# Nanobody substitutions against a Leeuwenhoekiella response regulator receiver

The target was a Leeuwenhoekiella protein annotated as "Response regulator receiver:ATP-binding region, ATPase-like:Histidine kinase A, N-terminal", possibly just one domain of it.

Target sequence: MIATKEAHILTVDDNPVNLFLINTIVKKILPDAQIYQAKSGTEALEIYNTNTLHLIFMDIKLPDLNGYEVIQLIRKAEQEERTPIIVVSANNSSDPQQAHLIDGYLEKPIKYDALESILAEKL

Starting nanobody (both chains numbered sequentially, without an antibody scheme): EVQLQASGGGFVQPGGSLRLSCAASGATSDNAIMGWFRQAPGKEREFVSAIALVFGDAHYYADSVKGRFTISRDNSKNTVYLQMNSLRAEDTATYYCAWWSLDVADDESQYWGQGTQVTVSS

This is the structural model for those sequences.
């Protein structure tokens, strides 16, 4: 459990509509959250390496890297606590070889109640 | 299929105001987002603002326009507005209206209007 007054949440998606939707719902549920946005895998890694994050929403289709490659790099760089990572996907499929790296799925189209449940469970 | 008609662009001095309109017609639905992007010559298209037609008209702004631009919509029409105040030279761009359906995967769910030119110069 985070002892701080605000959660630091990274959303990674190259589609600004998805970034808008996730951030809007998160701010409505958690008005004090600090939200970081990345439009590429490289940008996501820069934000992860320069900030302490409590939850990551990761789209797999990114313009520069596969999102699972980004997740692998994050898991290799982790030191003390596992940061929850939720994969955002247009279908409800999982990759069994990658399942141990992630902490849940958020299916597109993104819906309020699904996002609310994830926030309650992972923060 | 959704068709978008953007209007309201023009020439304005720094510090001035413009109001852009985007009317959507065709196979529209309430489960959607409408928004504005802009593209200056030699630059990539960038996000400006968006409004959800669901979730009580939740809205979002790029940092570069917060406090100066206001997005809104007409409740009885599929029309969104972008009120642009305190305009600066760097706001000069072609402004594009966009529509995103939340009923389909995002790769195949977006429609774009024709651009409208905004020029801010003394």
């Amino acid at each position: 459990m985070i002892a701080t007054k605000e959660a630091h949440i990274l959303t990674v998606d190259d589609n600004p509509v998805n970034l808008f939707l996730i951030n809007t719902i998160v701010k409505k549920i958690l008005p004090d959250a600090q939200i970081y946005q990345a439009k590429s895998g490289t940008e996501a890694l820069e934000i992860y390496n320069t900030n302490t994050l409590h939850l990551i929403f990761m789209d797999i289709k990114l313009p520069d890297l596969n999102g699972y490659e980004v997740i692998q790099l994050i898991r290799k760089a982790e030191q003390e606590e596992r940061t929850p990572i939720i994969v955002v996907s247009a279908n409800n499929s999982s990759d069994p070889q990658q399942a141990h790296l992630i902490d849940g799925y958020l299916e597109k189209p993104i819906k309020y109640d699904a996002l609310e449940s994830i926030l309650a469970e992972k923060l | 299929e959704v068709q978008l008609q953007a209007s309201g662009g023009g020439f304005v001095q720094p510090g001035g105001s413009l109001r852009l309109s985007c009317a959507a017609s065709g196979a529209t639905s309430d489960n959607a987002i409408m928004g504005w992007f802009r593209q200056a010559p030699g630059k990539e298209r960038e996000f400006v603002s968006a409004i959800a037609l669901v979730f009580g008209d939740a809205h979002y702004y790029a940092d570069s326009v917060k406090g100066r631009f206001t997005i809104s919509r007409d409740n009885s029409k599929n029309t969104v507005y972008l009120q642009m105040n305190s305009l600066r030279a760097e706001d000069t761009a072609t402004y594009y209206c966009a529509w995103w359906s939340l009923d389909v995967a995002d790769d195949e769910s977006q429609y774009w209007g024709q651009g409208t030119q905004v020029t801010v110069s003394s």

All structures and binding changes here are computational predictions, not experimental observations.

## CDR2 along the target helix

The first mutant combined Ala52 to Ile in CDR2 with Glu108 to Asp in CDR3, and was predicted to underperform the starting design, which served as the template. Ala52 had rested against the target's Phe20, while Glu108 had no stable partner. The mutant could not be placed reliably, and neither substitution could be blamed from this result alone.

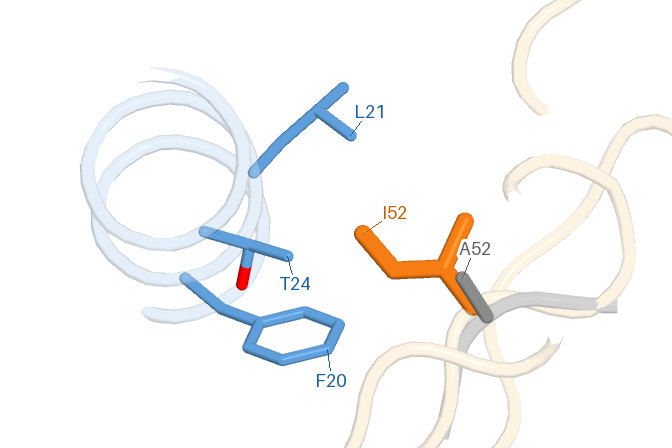
Ala52 to Ile near target Phe20, Leu21 and Thr24, with the old side chain gray, the new one orange and target residues blue. Only one of the repeated predictions is pictured each time, with dashes for its possible hydrogen bonds; a bond that most other predictions lack is treated as absent in the text.

As a variant of the template, Ala52 to Ile alone was a weaker predicted binder, again with an uncertain pose. The isoleucine was therefore sufficient for a loss. Its branched side chain probably needed more room than the alanine had beside the target's Phe20.

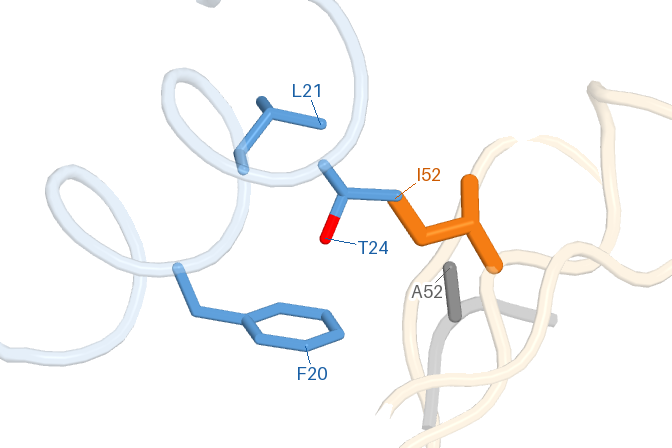
Ala52 to Ile with target Phe20, Leu21 and Thr24.

For the Phe55 to Tyr mutant, also in CDR2, predicted binding stayed about the same. Tyrosine kept the phenylalanine's contacts with the target's Ile25 and Tyr112 and also reached Thr24. The shared ring seemed to do the work, with no evident benefit from the hydroxyl, and the template kept Phe55.

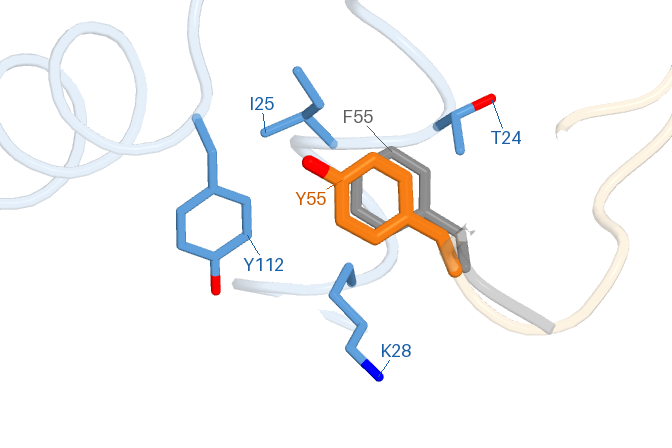
Phe55 to Tyr with target Thr24, Ile25, Lys28 and Tyr112.

Ala50 to Gly, in CDR2, gave a gain in predicted affinity. Alanine had packed against the target's Phe20, whereas glycine only grazed it, and the pose shifted. The nanobody's Ile33 gained the target's Leu21, and its framework residues Phe37 and Phe47 gained Val17, although Phe37 left Pro16. Removing the methyl group may have let the surrounding hydrophobic residues settle more closely onto the helix. This mutant became the template.

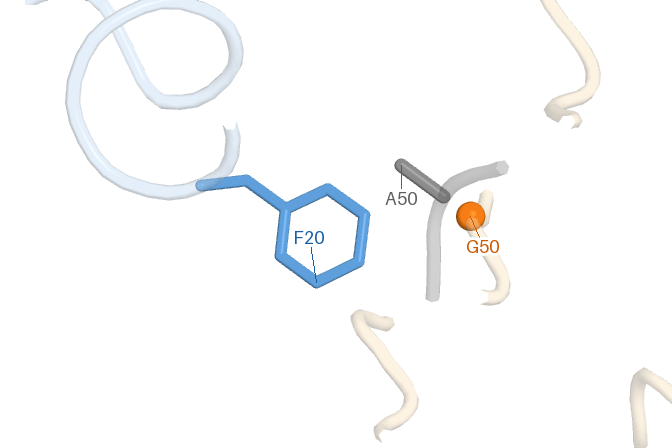
Ala50 to Gly beside target Phe20.

## CDR1 and the surface facing target Phe20

Asn31 to Arg, in CDR1, was predicted to underperform the template by a wide margin. Asparagine had made no lasting contact, and the mutant had no dependable pose, so contacts did not explain the loss. An unfavorable positive charge near the target's Lys28 was one possibility.

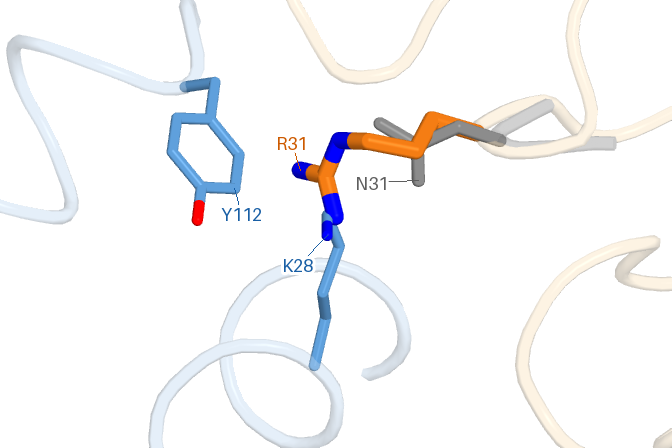
Asn31 to Arg, overlaid on the template's pose, with target Lys28 and Tyr112.

The Gly50 to Tyr mutant was a much weaker binder in the model. Glycine's light touch on the target's Phe20 gave way to an unsettled complex. If even a methyl group hindered the fit here, an aromatic ring probably obstructed it altogether.

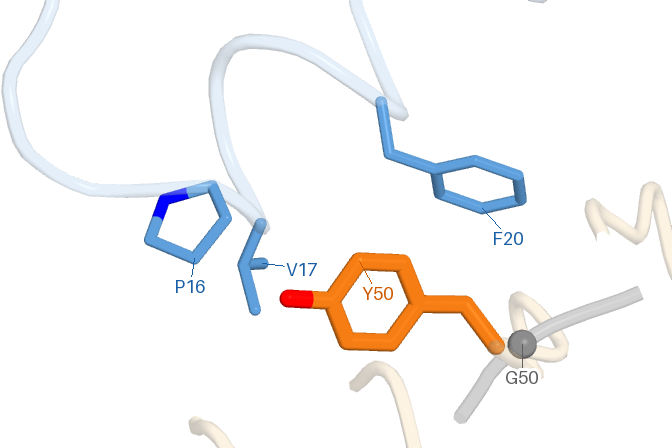
Gly50 to Tyr with target Pro16, Val17 and Phe20.

With Asn31 to Tyr, predicted binding persisted essentially unchanged. Neither residue held a consistent contact with the target, and Asn31 was retained. Tolerance of so large a ring suggested that arginine's problem had been its charge or reach more than its bulk.

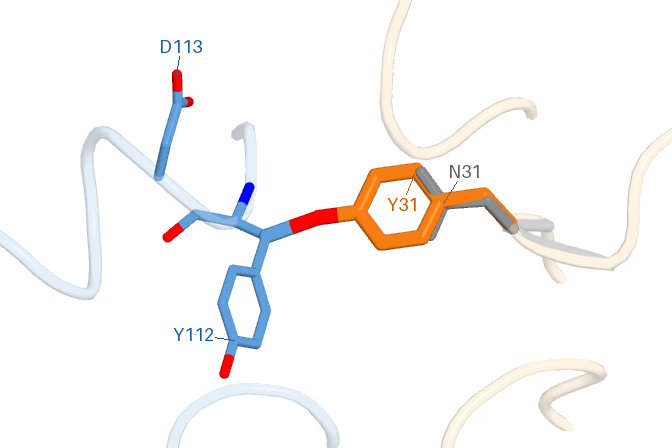
Asn31 to Tyr with target Tyr112 and Asp113.

Ile33 to Arg, in CDR1, brought a large loss in computed affinity. Isoleucine had lain against the target's Phe20 and Leu21, and no reliable placement emerged with arginine. A long, charged side chain was presumably a poor fit for this close, nonpolar contact.

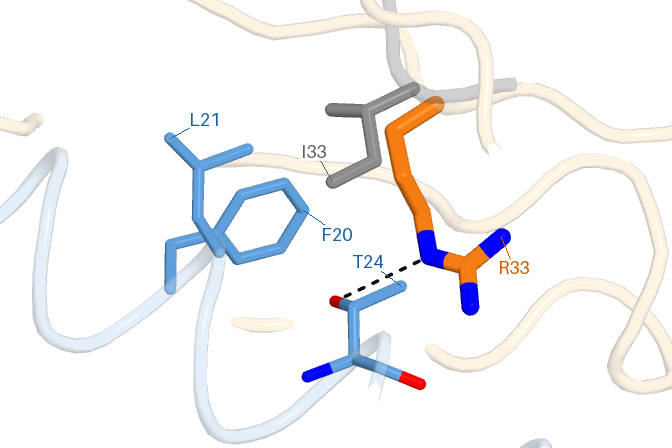
Ile33 to Arg with target Phe20, Leu21 and Thr24.

Ala52 to Leu, paired with Asp107 to Tyr in CDR3, fell far behind the template in the prediction. Ala52 had brushed the target's Phe20 and Thr24, Asp107 had no regular partner, and the mutant's pose was unresolved. Crowding at position 52 would agree with the isoleucine result, but the tyrosine could also have contributed.

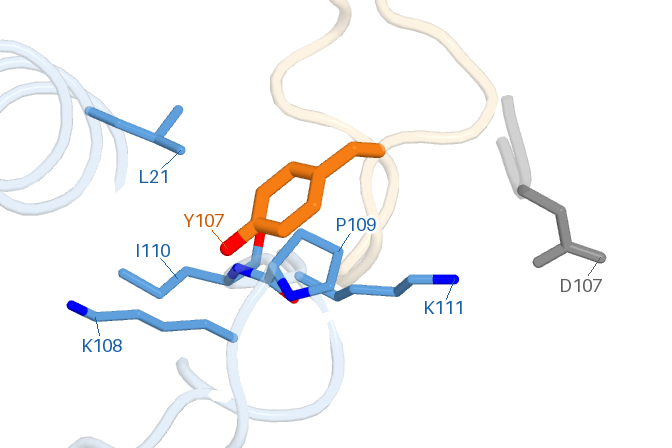
Asp107 to Tyr, overlaid on the template's pose, with target Leu21, Lys108, Pro109, Ile110 and Lys111.

The mutant carrying Gly50 to Ala and Ala58 to Glu, both in CDR2, was a weaker predicted binder. The restored alanine packed against the target's Phe20 again, while the nanobody's Phe47 lost its hold on that ring. Glu58, like the alanine before it, only skimmed Phe20. The reversion at position 50 could account for the loss, given the earlier comparison, leaving the glutamate's own effect unknown.

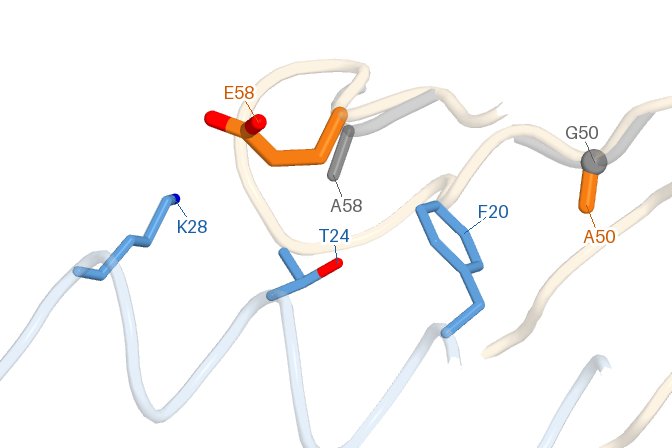
Ala58 to Glu and Gly50 to Ala with target Phe20, Thr24 and Lys28.

For Ile33 to Trp, modelled binding deteriorated sharply. The isoleucine's packing on the target's Phe20 and Leu21 was replaced by no trustworthy pose. Together with the arginine result, this suggested that the site needed a compact side chain, and that hydrophobicity alone was not enough.

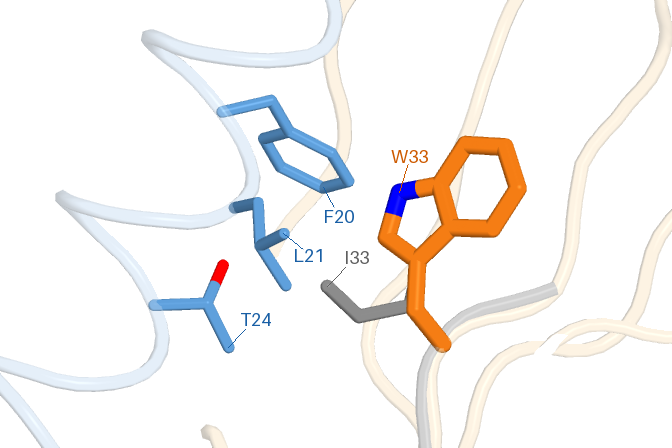
Ile33 to Trp, overlaid on the template's pose, with target Phe20, Leu21 and Thr24.

Gly50 to Trp produced a large loss in predicted affinity. Where glycine had just met the target's Phe20, tryptophan left the complex poorly defined. Alanine, tyrosine and tryptophan had all fared worse than glycine, consistent with Phe20 needing this space. The template still differed from the start only by Gly50.

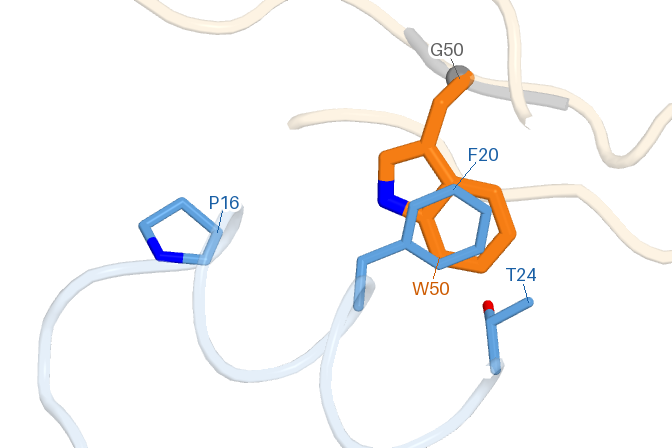
Gly50 to Trp, overlaid on the template's pose, with target Pro16, Phe20 and Thr24.

## Position 58 and CDR3

Ala58 to Leu, together with Leu102 to Ile in CDR3, was predicted to outperform the template. Position 58 exchanged a marginal contact with the target's Phe20 for packing against Lys27, whose long carbon chain offers a nonpolar surface. Leu102 had only grazed the target's Leu21, Ile25 and Tyr112, whereas isoleucine packed against these and Thr24. The nanobody's framework Asp63 also formed a salt bridge with the target's Lys39. Either substitution or both could have produced the gain, and both entered the template.

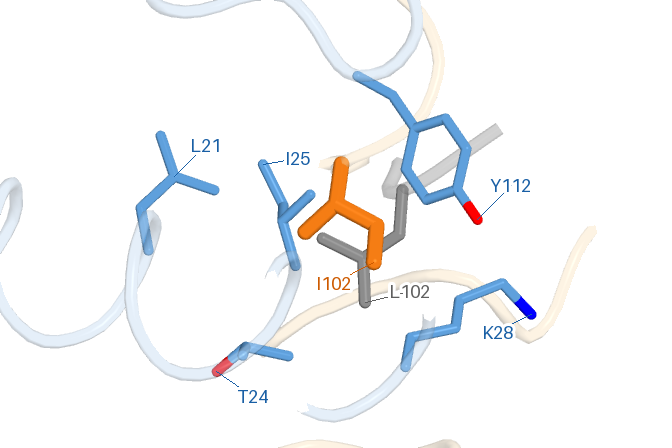
Leu102 to Ile with target Leu21, Thr24, Ile25, Lys28 and Tyr112.

As a variant of that template, Leu58 to Phe was a stronger predicted binder. The ring kept the contact with the target's Lys27 and extended it across Phe20, Asn23 and Thr24. A broad, flat side chain apparently suited this face by spanning successive helical turns.

Elsewhere, the nanobody's Trp100 gained the target's Leu21, its Ala105 gained Ile22, and its Asp107 formed a hydrogen bond with Asn15. Its Phe55 lost the target's Lys27 and its Ile102 lost Leu21, so the gain may partly have reflected a wider adjustment. Phe58 was carried forward.

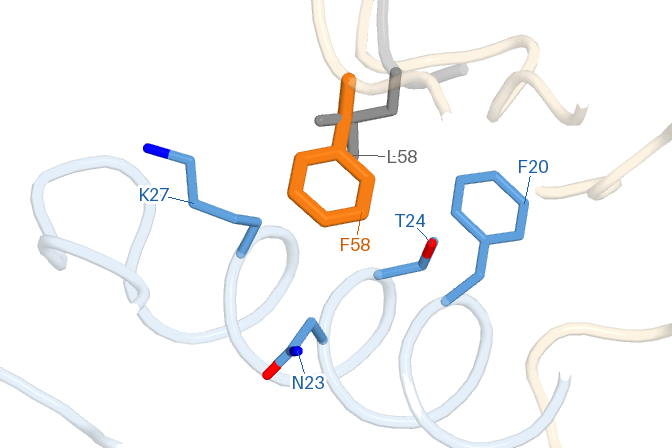
Leu58 to Phe with target Phe20, Asn23, Thr24 and Lys27.

For Ile102 to Val, predicted binding deteriorated. In the template, isoleucine now packed against the target's Lys28 and Tyr112, while valine made only glancing contact with Ile25 and Tyr112. Valine keeps the branching but is a carbon shorter, and it probably lacked the reach to fill the site. Ile102 stayed.

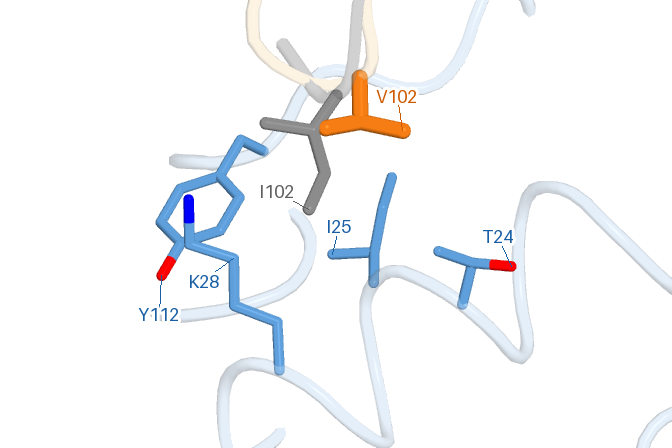
Ile102 to Val with target Thr24, Ile25, Lys28 and Tyr112.

## The whole interface

The best design carried Ala50 to Gly, Ala58 to Phe and Leu102 to Ile. It was predicted to bind far better than the starting nanobody, and its interface was modelled with confidence.

Best design: EVQLQASGGGFVQPGGSLRLSCAASGATSDNAIMGWFRQAPGKEREFVSGIALVFGDFHYYADSVKGRFTISRDNSKNTVYLQMNSLRAEDTATYYCAWWSIDVADDESQYWGQGTQVTVSS

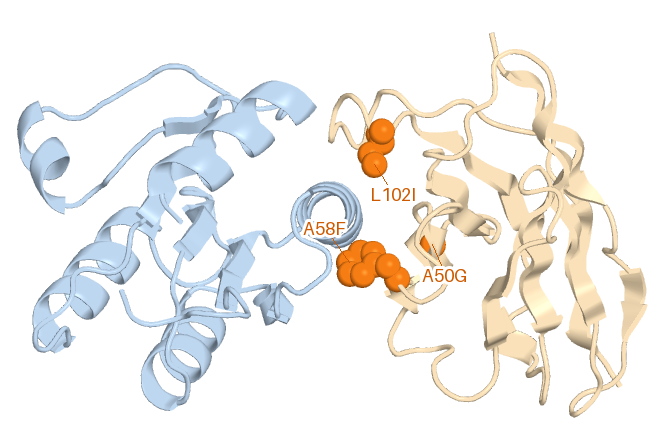
The whole complex, with the target pale blue, the nanobody pale orange and the side chains that differ from the start as orange spheres.

The predictions favored a close, mostly hydrophobic fit along the target helix from Pro16 to Lys28. The nanobody's Ile33 covered the target's Phe20, Leu21 and Thr24, while its aromatic Phe37, Phe47, Tyr60 and Trp100 together covered Pro16, Val17, Phe20 and Leu21. Polar contacts added to this core, with nanobody Asn31, Asp63 and Asp107 meeting target Lys28, Lys39 and Asn15, respectively. The CDR3 backbone at Asp103 and Ala105 hydrogen-bonded to the target backbone at Tyr112 and Ile110. Several of these positions were never varied, so their importance rested on the modelled contacts alone.

In the models, the target wanted room around Phe20, provided by glycine at nanobody position 50, alanine at 52 and a compact aliphatic residue at 33. Further along the helix it favored more coverage, with an aromatic ring at nanobody position 58 and isoleucine at 102, while position 55 accepted either phenylalanine or tyrosine. The predictions argued against added bulk at 33, 50 or 52, arginine at 31 or 33, and shortening 102 to valine.